Client: A tyrosine stands out among the acidic residues of one loop in my target, 2-iminobutanoate/2-iminopropanoate deaminase from Pseudomonadota. How does my 84-residue minibinder meet it?

Target: MERRFIEGTWQKKNRAFSPAVITKDGTTIWLAGHEAIHDDYGETLAGDFDAQTHQAFKLLTATLSETGGKLTNLVTMTVYILDARYGDNFIKIRKKYFENFPASALLTVSGFAHPDMMVEIQGIAVINDS

Starting binder: GVEELEREYKQLRNVFRHTPFDQKEFEETFREAHEAMQELLKVRNMDPAAAEELKKKLRKALKRLKEIIRENPEQYEGHEYVLQ

Consultant: Every structure and binding verdict here comes from computation, not experiment. That tyrosine, target Y41, lies against binder F16 in helix 1 and F30, R31 and H34 in helix 2. Binder R13, R17 and H18 meet nearby acids, E27 pairs with target K58, and the binder's loop residues P20 and F21 rest on the target's helices.

Client: Call the best design so far the baseline. In the first round, does binding survive P20Q/F21W/Q38K intact?

Consultant: No, it is predicted to weaken. Q20 gains a hydrogen bond to the backbone of target K96 but gives up proline's contact with target H54. W21 keeps phenylalanine's neighbours, and K38 in helix 2 loses a faint touch on target E43. Losing proline's rigidity may matter, but no mutation is isolated.

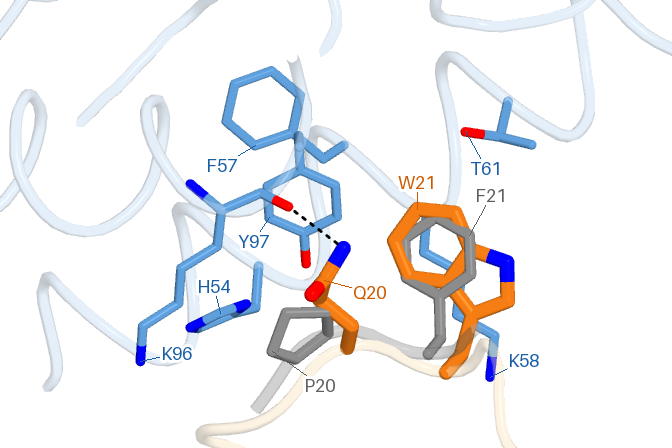
P20Q/F21W near target H54, F57, K96 and Y97, with old side chains gray, new ones orange and target residues blue. The close-ups each come from a single predicted structure, whose polar contacts are dashed; the text follows the consensus of the predictions, so the two can differ.

Client: I'm worried H18Q/F21Y might wreck binding. Should I be?

Consultant: Yes, binding is predicted to worsen. Q18 keeps the hydrogen bonds to target D48 and H54 but loses the ring's packing against D48 and A51. Binder Y21 adds hydrogen bonds to target T61 and the F57 backbone, so extra hydrogen bonds are no guarantee of a gain.

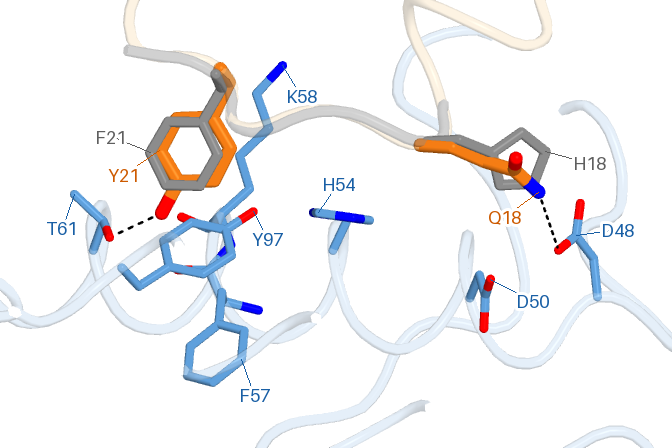
H18Q/F21Y beside target D48, H54, F57 and T61.

Client: Would T19S likely compromise the binder's hold on the target?

Consultant: Unlikely; the predicted hold stays about the same, and the baseline stands. This loop residue only grazes target H54 and Y97, with or without threonine's methyl group.

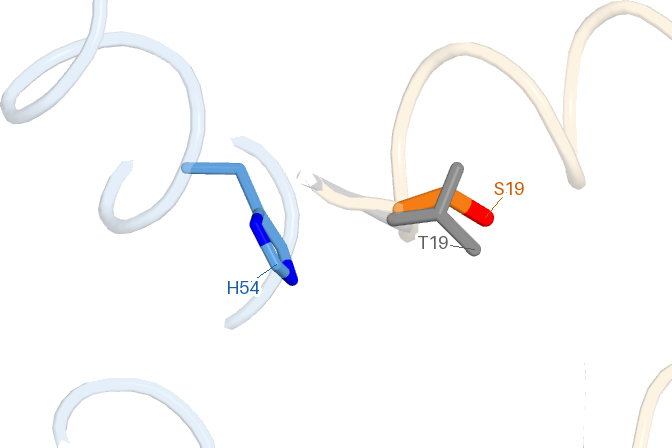
T19S beside target H54.

Client: Would you expect F16H/F30L/R31Y to help the binder engage?

Consultant: No, I'd expect it to hinder engagement. Y31 still lies against target Y41, but H16 leaves it and L30 only brushes it. Binder R17 also loses target E43, and binder F21 loses target F57 and K58. Thinning the aromatic cluster may unsettle the wider interface.

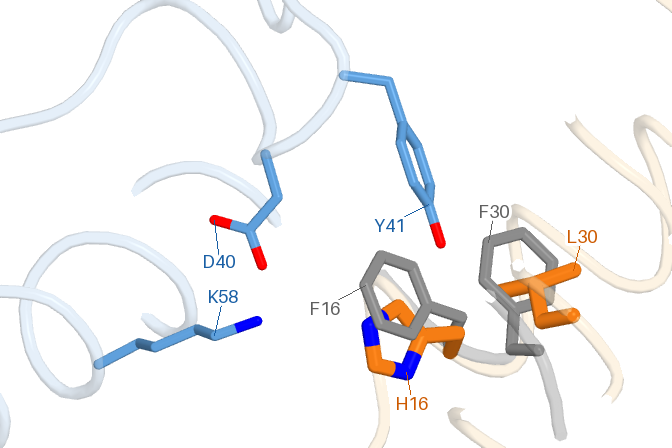
F16H/F30L near target D40, Y41 and K58.

Client: Does binding survive E74K intact?

Consultant: Yes, and it is predicted to improve, so E74K joins the baseline. Neither residue at this loop position makes lasting contact with the target, so the contacts don't explain the gain.

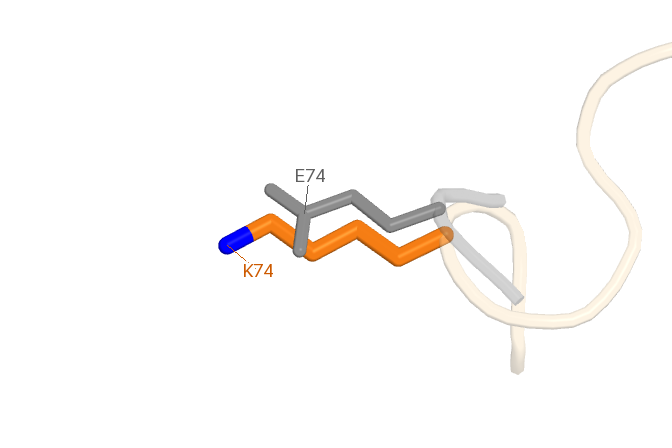
E74K, with no target residue close enough to draw.

Client: Should I worry that F16W/R17H might wreck binding?

Consultant: No, it is predicted to enhance it, and both mutations carry forward. Baseline F16 touches target D40 and Y41; the larger W16 reaches D39 too. H17 trades arginine's salt bridges with target D39 and E43 for a hydrogen bond to D39, and nestles against D39, L45 and A51. Broader coverage of the acidic loop may be the benefit, though neither mutation can claim it alone.

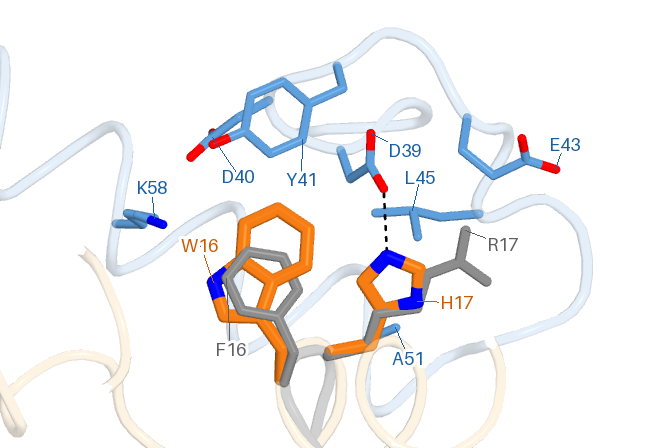
F16W/R17H among target D39, D40, Y41, E43, L45 and A51.

Client: Would H17R/F21H likely compromise the hold?

Consultant: Unlikely; the modelled hold is about level, so the baseline stays. R17 recovers its salt bridges to target D39 and E43. H21 gives up target F57, T61 and Y97 but stays against K58 and hydrogen-bonds to it. The mutations could each be neutral, or could cancel.

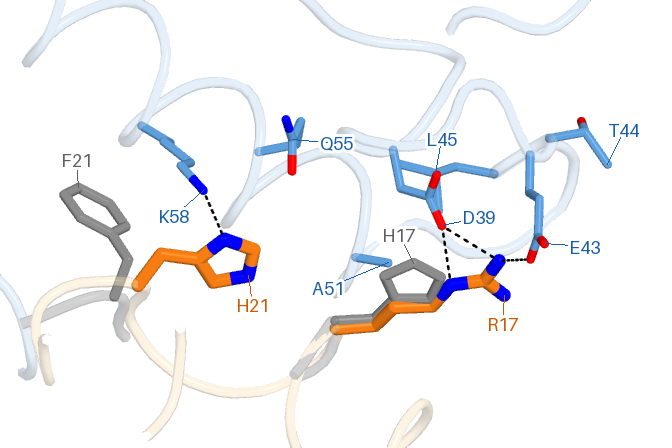
H17R/F21H near target D39, E43, L45 and K58.

Client: Would you expect T19S to help on this baseline?

Consultant: No, predicted engagement seems unaffected, and T19 stays. Either side chain again just skims target H54 and Y97.

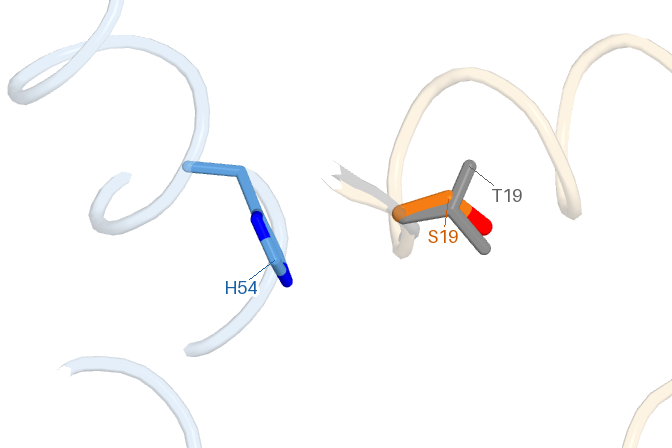
T19S next to target H54.

Client: Does binding survive R13M/F21W/R31F intact?

Consultant: No, it is predicted to weaken sharply. The binder cannot be placed reliably, so its new contacts are unknown. Methionine cannot keep R13's salt bridge to target E43, but the changes facing target F57 and Y41 may share the blame.

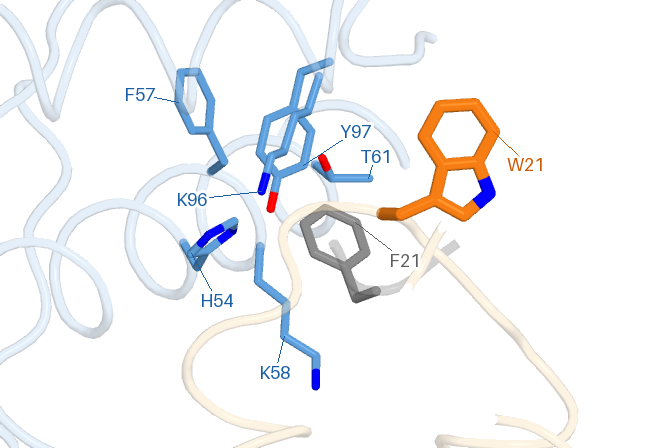
F21W, with the variant laid onto the earlier design's pose, near target F57, K58, T61 and Y97.

Client: I'm worried about H17Y/E27R. Should I be?

Consultant: Yes, binding is predicted to worsen greatly. Y17 keeps histidine's contacts, but R27 replaces a salt bridge to target K58 with a like charge beside it. Binder R13 also loses target E43, and binder H18 its packing against target D48. Repulsion is a plausible cause, though tyrosine's bulk may contribute.

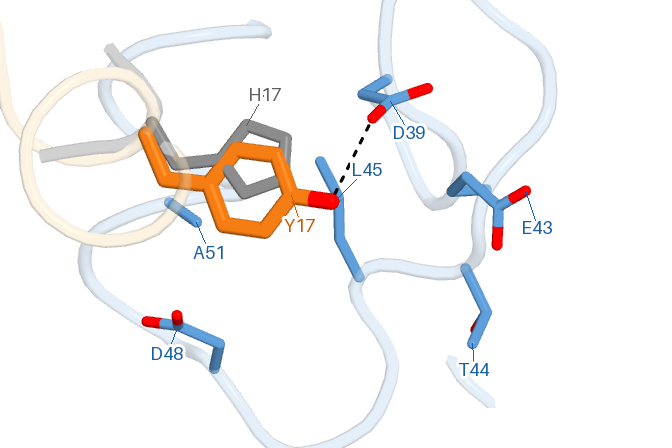
H17Y among target D39, E43, L45, D48 and A51.

Client: Would F21H alone likely compromise the hold?

Consultant: Unlikely; the computed hold stays about the same, and the baseline keeps F21. Histidine's hydrogen bond to target K58 may offset the lost packing against F57, T61 and Y97. This suggests H17R is also roughly neutral in the earlier pairing.

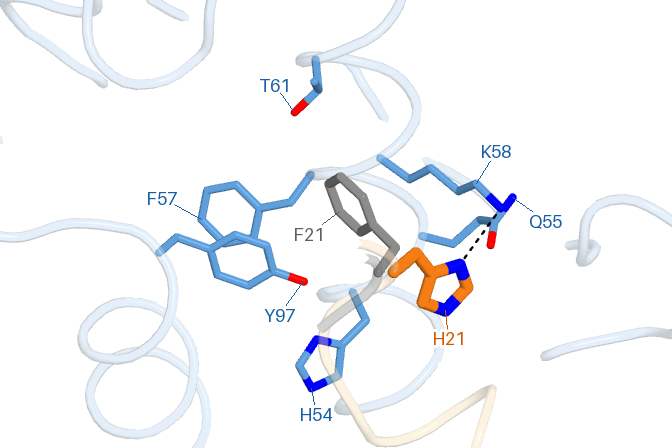
F21H near target F57, K58, T61 and Y97.

Client: Would you expect K63E to help engagement?

Consultant: No, it looks unaffected in the prediction, so K63 stays. This charge reversal sits in helix 3, with no persistent target contact before or after.

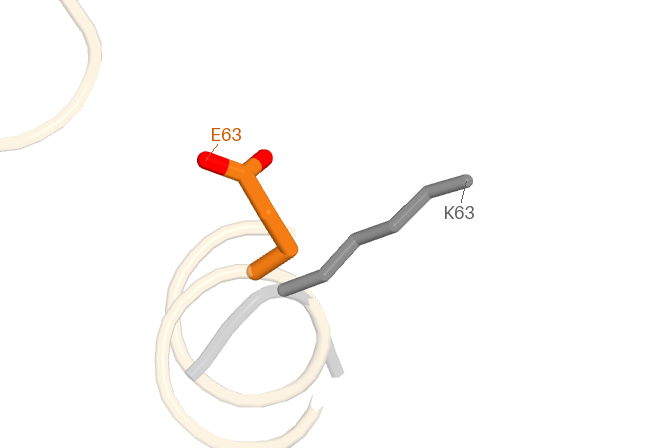
K63E, with no target residue near enough to show.

Client: Does binding survive H17R/R31H/K55A intact?

Consultant: Yes, and predicted binding improves, making this the baseline. R17 regains the salt bridges to target D39 and E43. H31 stays against target Y41 and adds a hydrogen bond to it, while binder position 55 in helix 3 has no stable contact either way. Since H17R looks neutral in earlier rounds, the new hydrogen bond is an appealing explanation, but it isn't isolated.

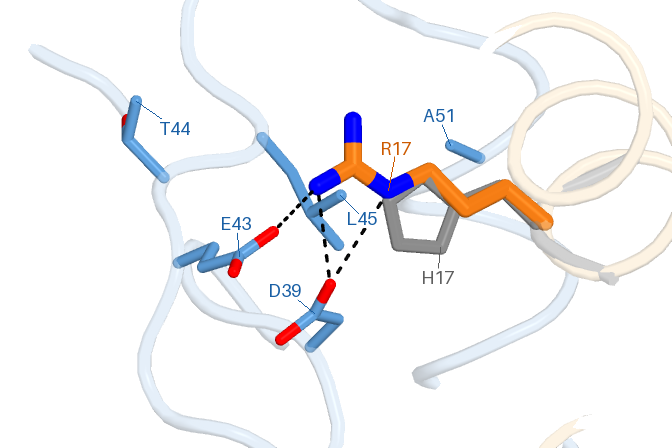
H17R beside target D39, E43, L45 and A51.

Client: Should I worry that R13F/F21A might wreck binding?

Consultant: Yes, binding is predicted to be far worse, with no trustworthy bound arrangement to inspect. F13 lacks the charge that pairs with target E43, and A21 lacks the ring that covers target F57, K58, T61 and Y97. Either loss could matter.

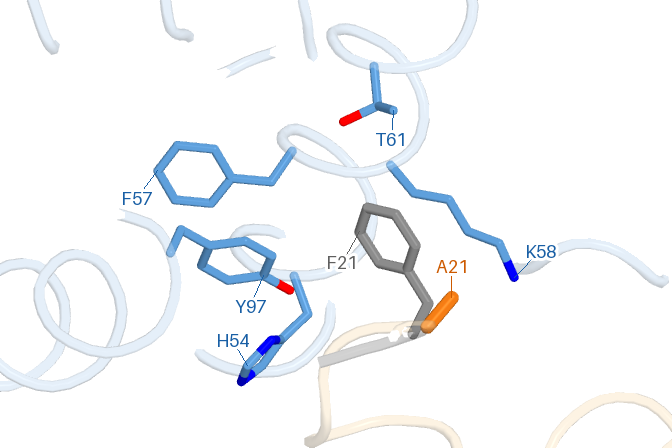
F21A, with the variant laid onto the earlier design's pose, near target F57, K58, T61 and Y97.

Client: Would P20A/H31R likely compromise the hold?

Consultant: Yes, the predicted hold loosens. A20 keeps target Y97 but loses H54 and K96, and neighbouring binder F21 loses target F57. R31 drops the hydrogen bond to target Y41 and hardly reaches it. Proline may help shape the binder's loop, but two patches suffer together here.

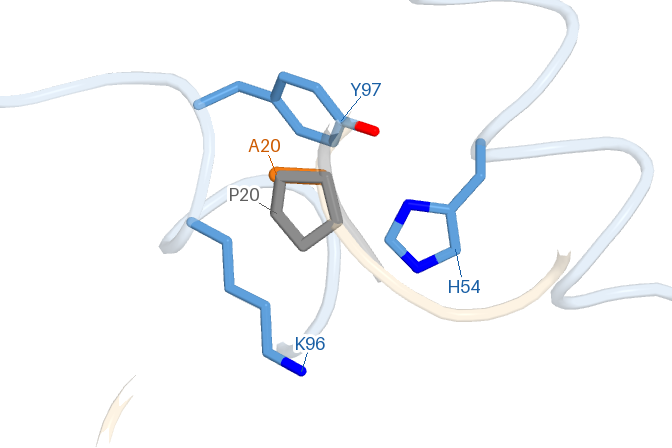
P20A beside target H54, K96 and Y97.

Client: Would you expect R17L/F30L to help the binder engage?

Consultant: No, I'd expect it to hinder engagement severely. L17 touches target D39 and L45 but cannot form salt bridges, and binder R13 loses its own with target E43. L30 still meets target Y41, while binder H31's hydrogen bond to that residue gives way to a backbone one. Lost charge pairing is a plausible contributor.

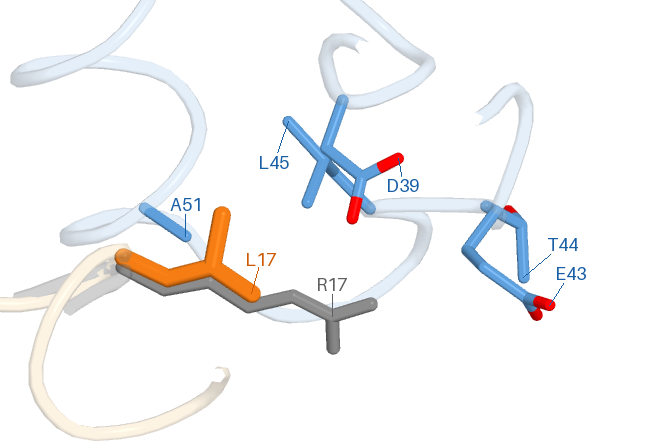
R17L near target D39, E43 and L45.

Client: Does binding survive R17K/T19L/H31Y intact?

Consultant: No, it weakens greatly in the prediction. K17 keeps the charge but leaves target D39, E43 and L45 for D48 and A51, while binder R13 picks up target D39. L19 remains peripheral, and Y31 meets target Y41 without histidine's hydrogen bond. Equal charge need not mean equal partners, though lysine's share of the loss is unknown.

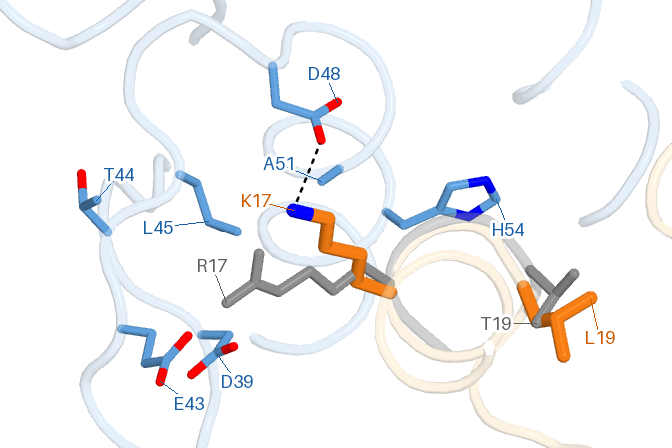
R17K/T19L near target D39, E43, D48, A51 and H54.

Client: I'm worried W16H might wreck binding. Should I be?

Consultant: Yes, binding is predicted to worsen. Tryptophan spans target D39, D40 and Y41; histidine leaves them and only grazes target K58. As a lone mutation, it suggests that this loop favors a large aromatic surface.

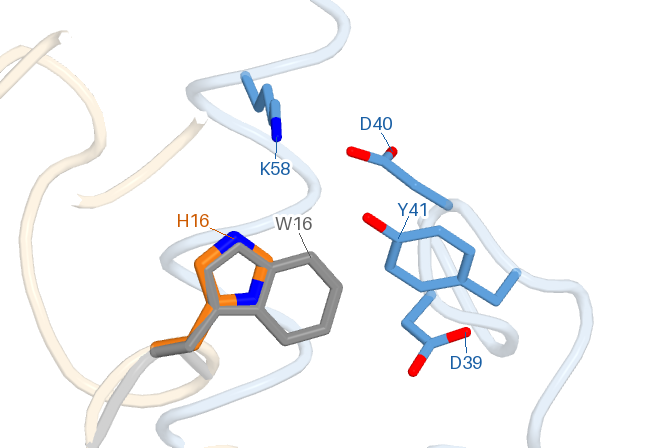
W16H beside target D39, D40, Y41 and K58.

Client: Would R17K/F21Y/E35I likely compromise the hold?

Consultant: Yes, the modelled hold weakens. K17 again turns to target D48 and A51, leaving D39 to binder R13. Y21 again hydrogen-bonds to target T61 and the F57 backbone, and I35 in helix 2 loses a faint contact with target Y41. The new bonds may not repay the loss of arginine's contacts, but the effects can't be separated.

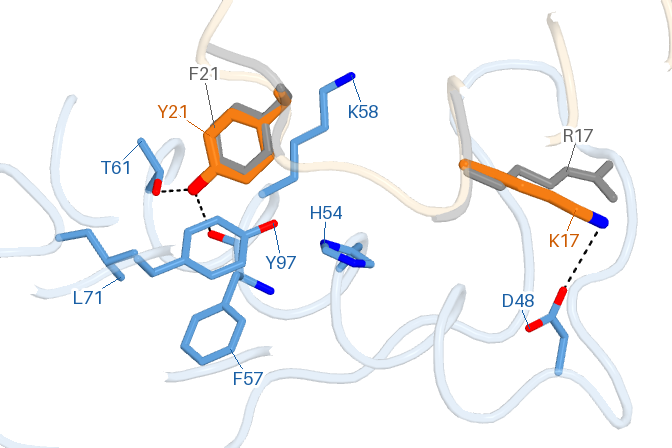
R17K/F21Y near target D48, F57, T61 and Y97.

Client: Which design is best overall?

Consultant: The one carrying F16W/R31H/K55A/E74K, with position 17 back at arginine. Its predicted binding is far better than the start's, and its interface is modelled with confidence.

Final binder: GVEELEREYKQLRNVWRHTPFDQKEFEETFHEAHEAMQELLKVRNMDPAAAEELAKKLRKALKRLKEIIRENPKQYEGHEYVLQ

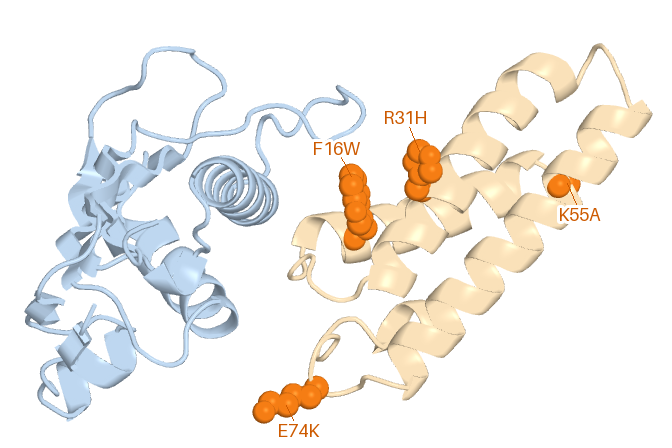
The whole final complex, target pale blue and binder pale orange, with side chains that differ from the start as orange spheres.

Client: So what does this target want from a binder?

Consultant: The predictions favor rings around target Y41: a broad W16, along with F30, H34 and a hydrogen-bonding H31. For the target's acids, they favor R13 at E43, R17 at D39 and E43, and H18 at D48, with histidine also workable at 17. Against the target's helices, they favor P20, phenylalanine or histidine at 21, and an acidic E27 opposite target K58.

The clearest thing they disfavor is histidine at 16. Be wary too of uncharged residues at 13, lysine, leucine or tyrosine at 17, replacing H18 or P20, alanine or larger rings at 21, a positive charge at 27, and leucine at 30. Each of those appears only in combinations predicted to bind worse, so its individual cost remains uncertain.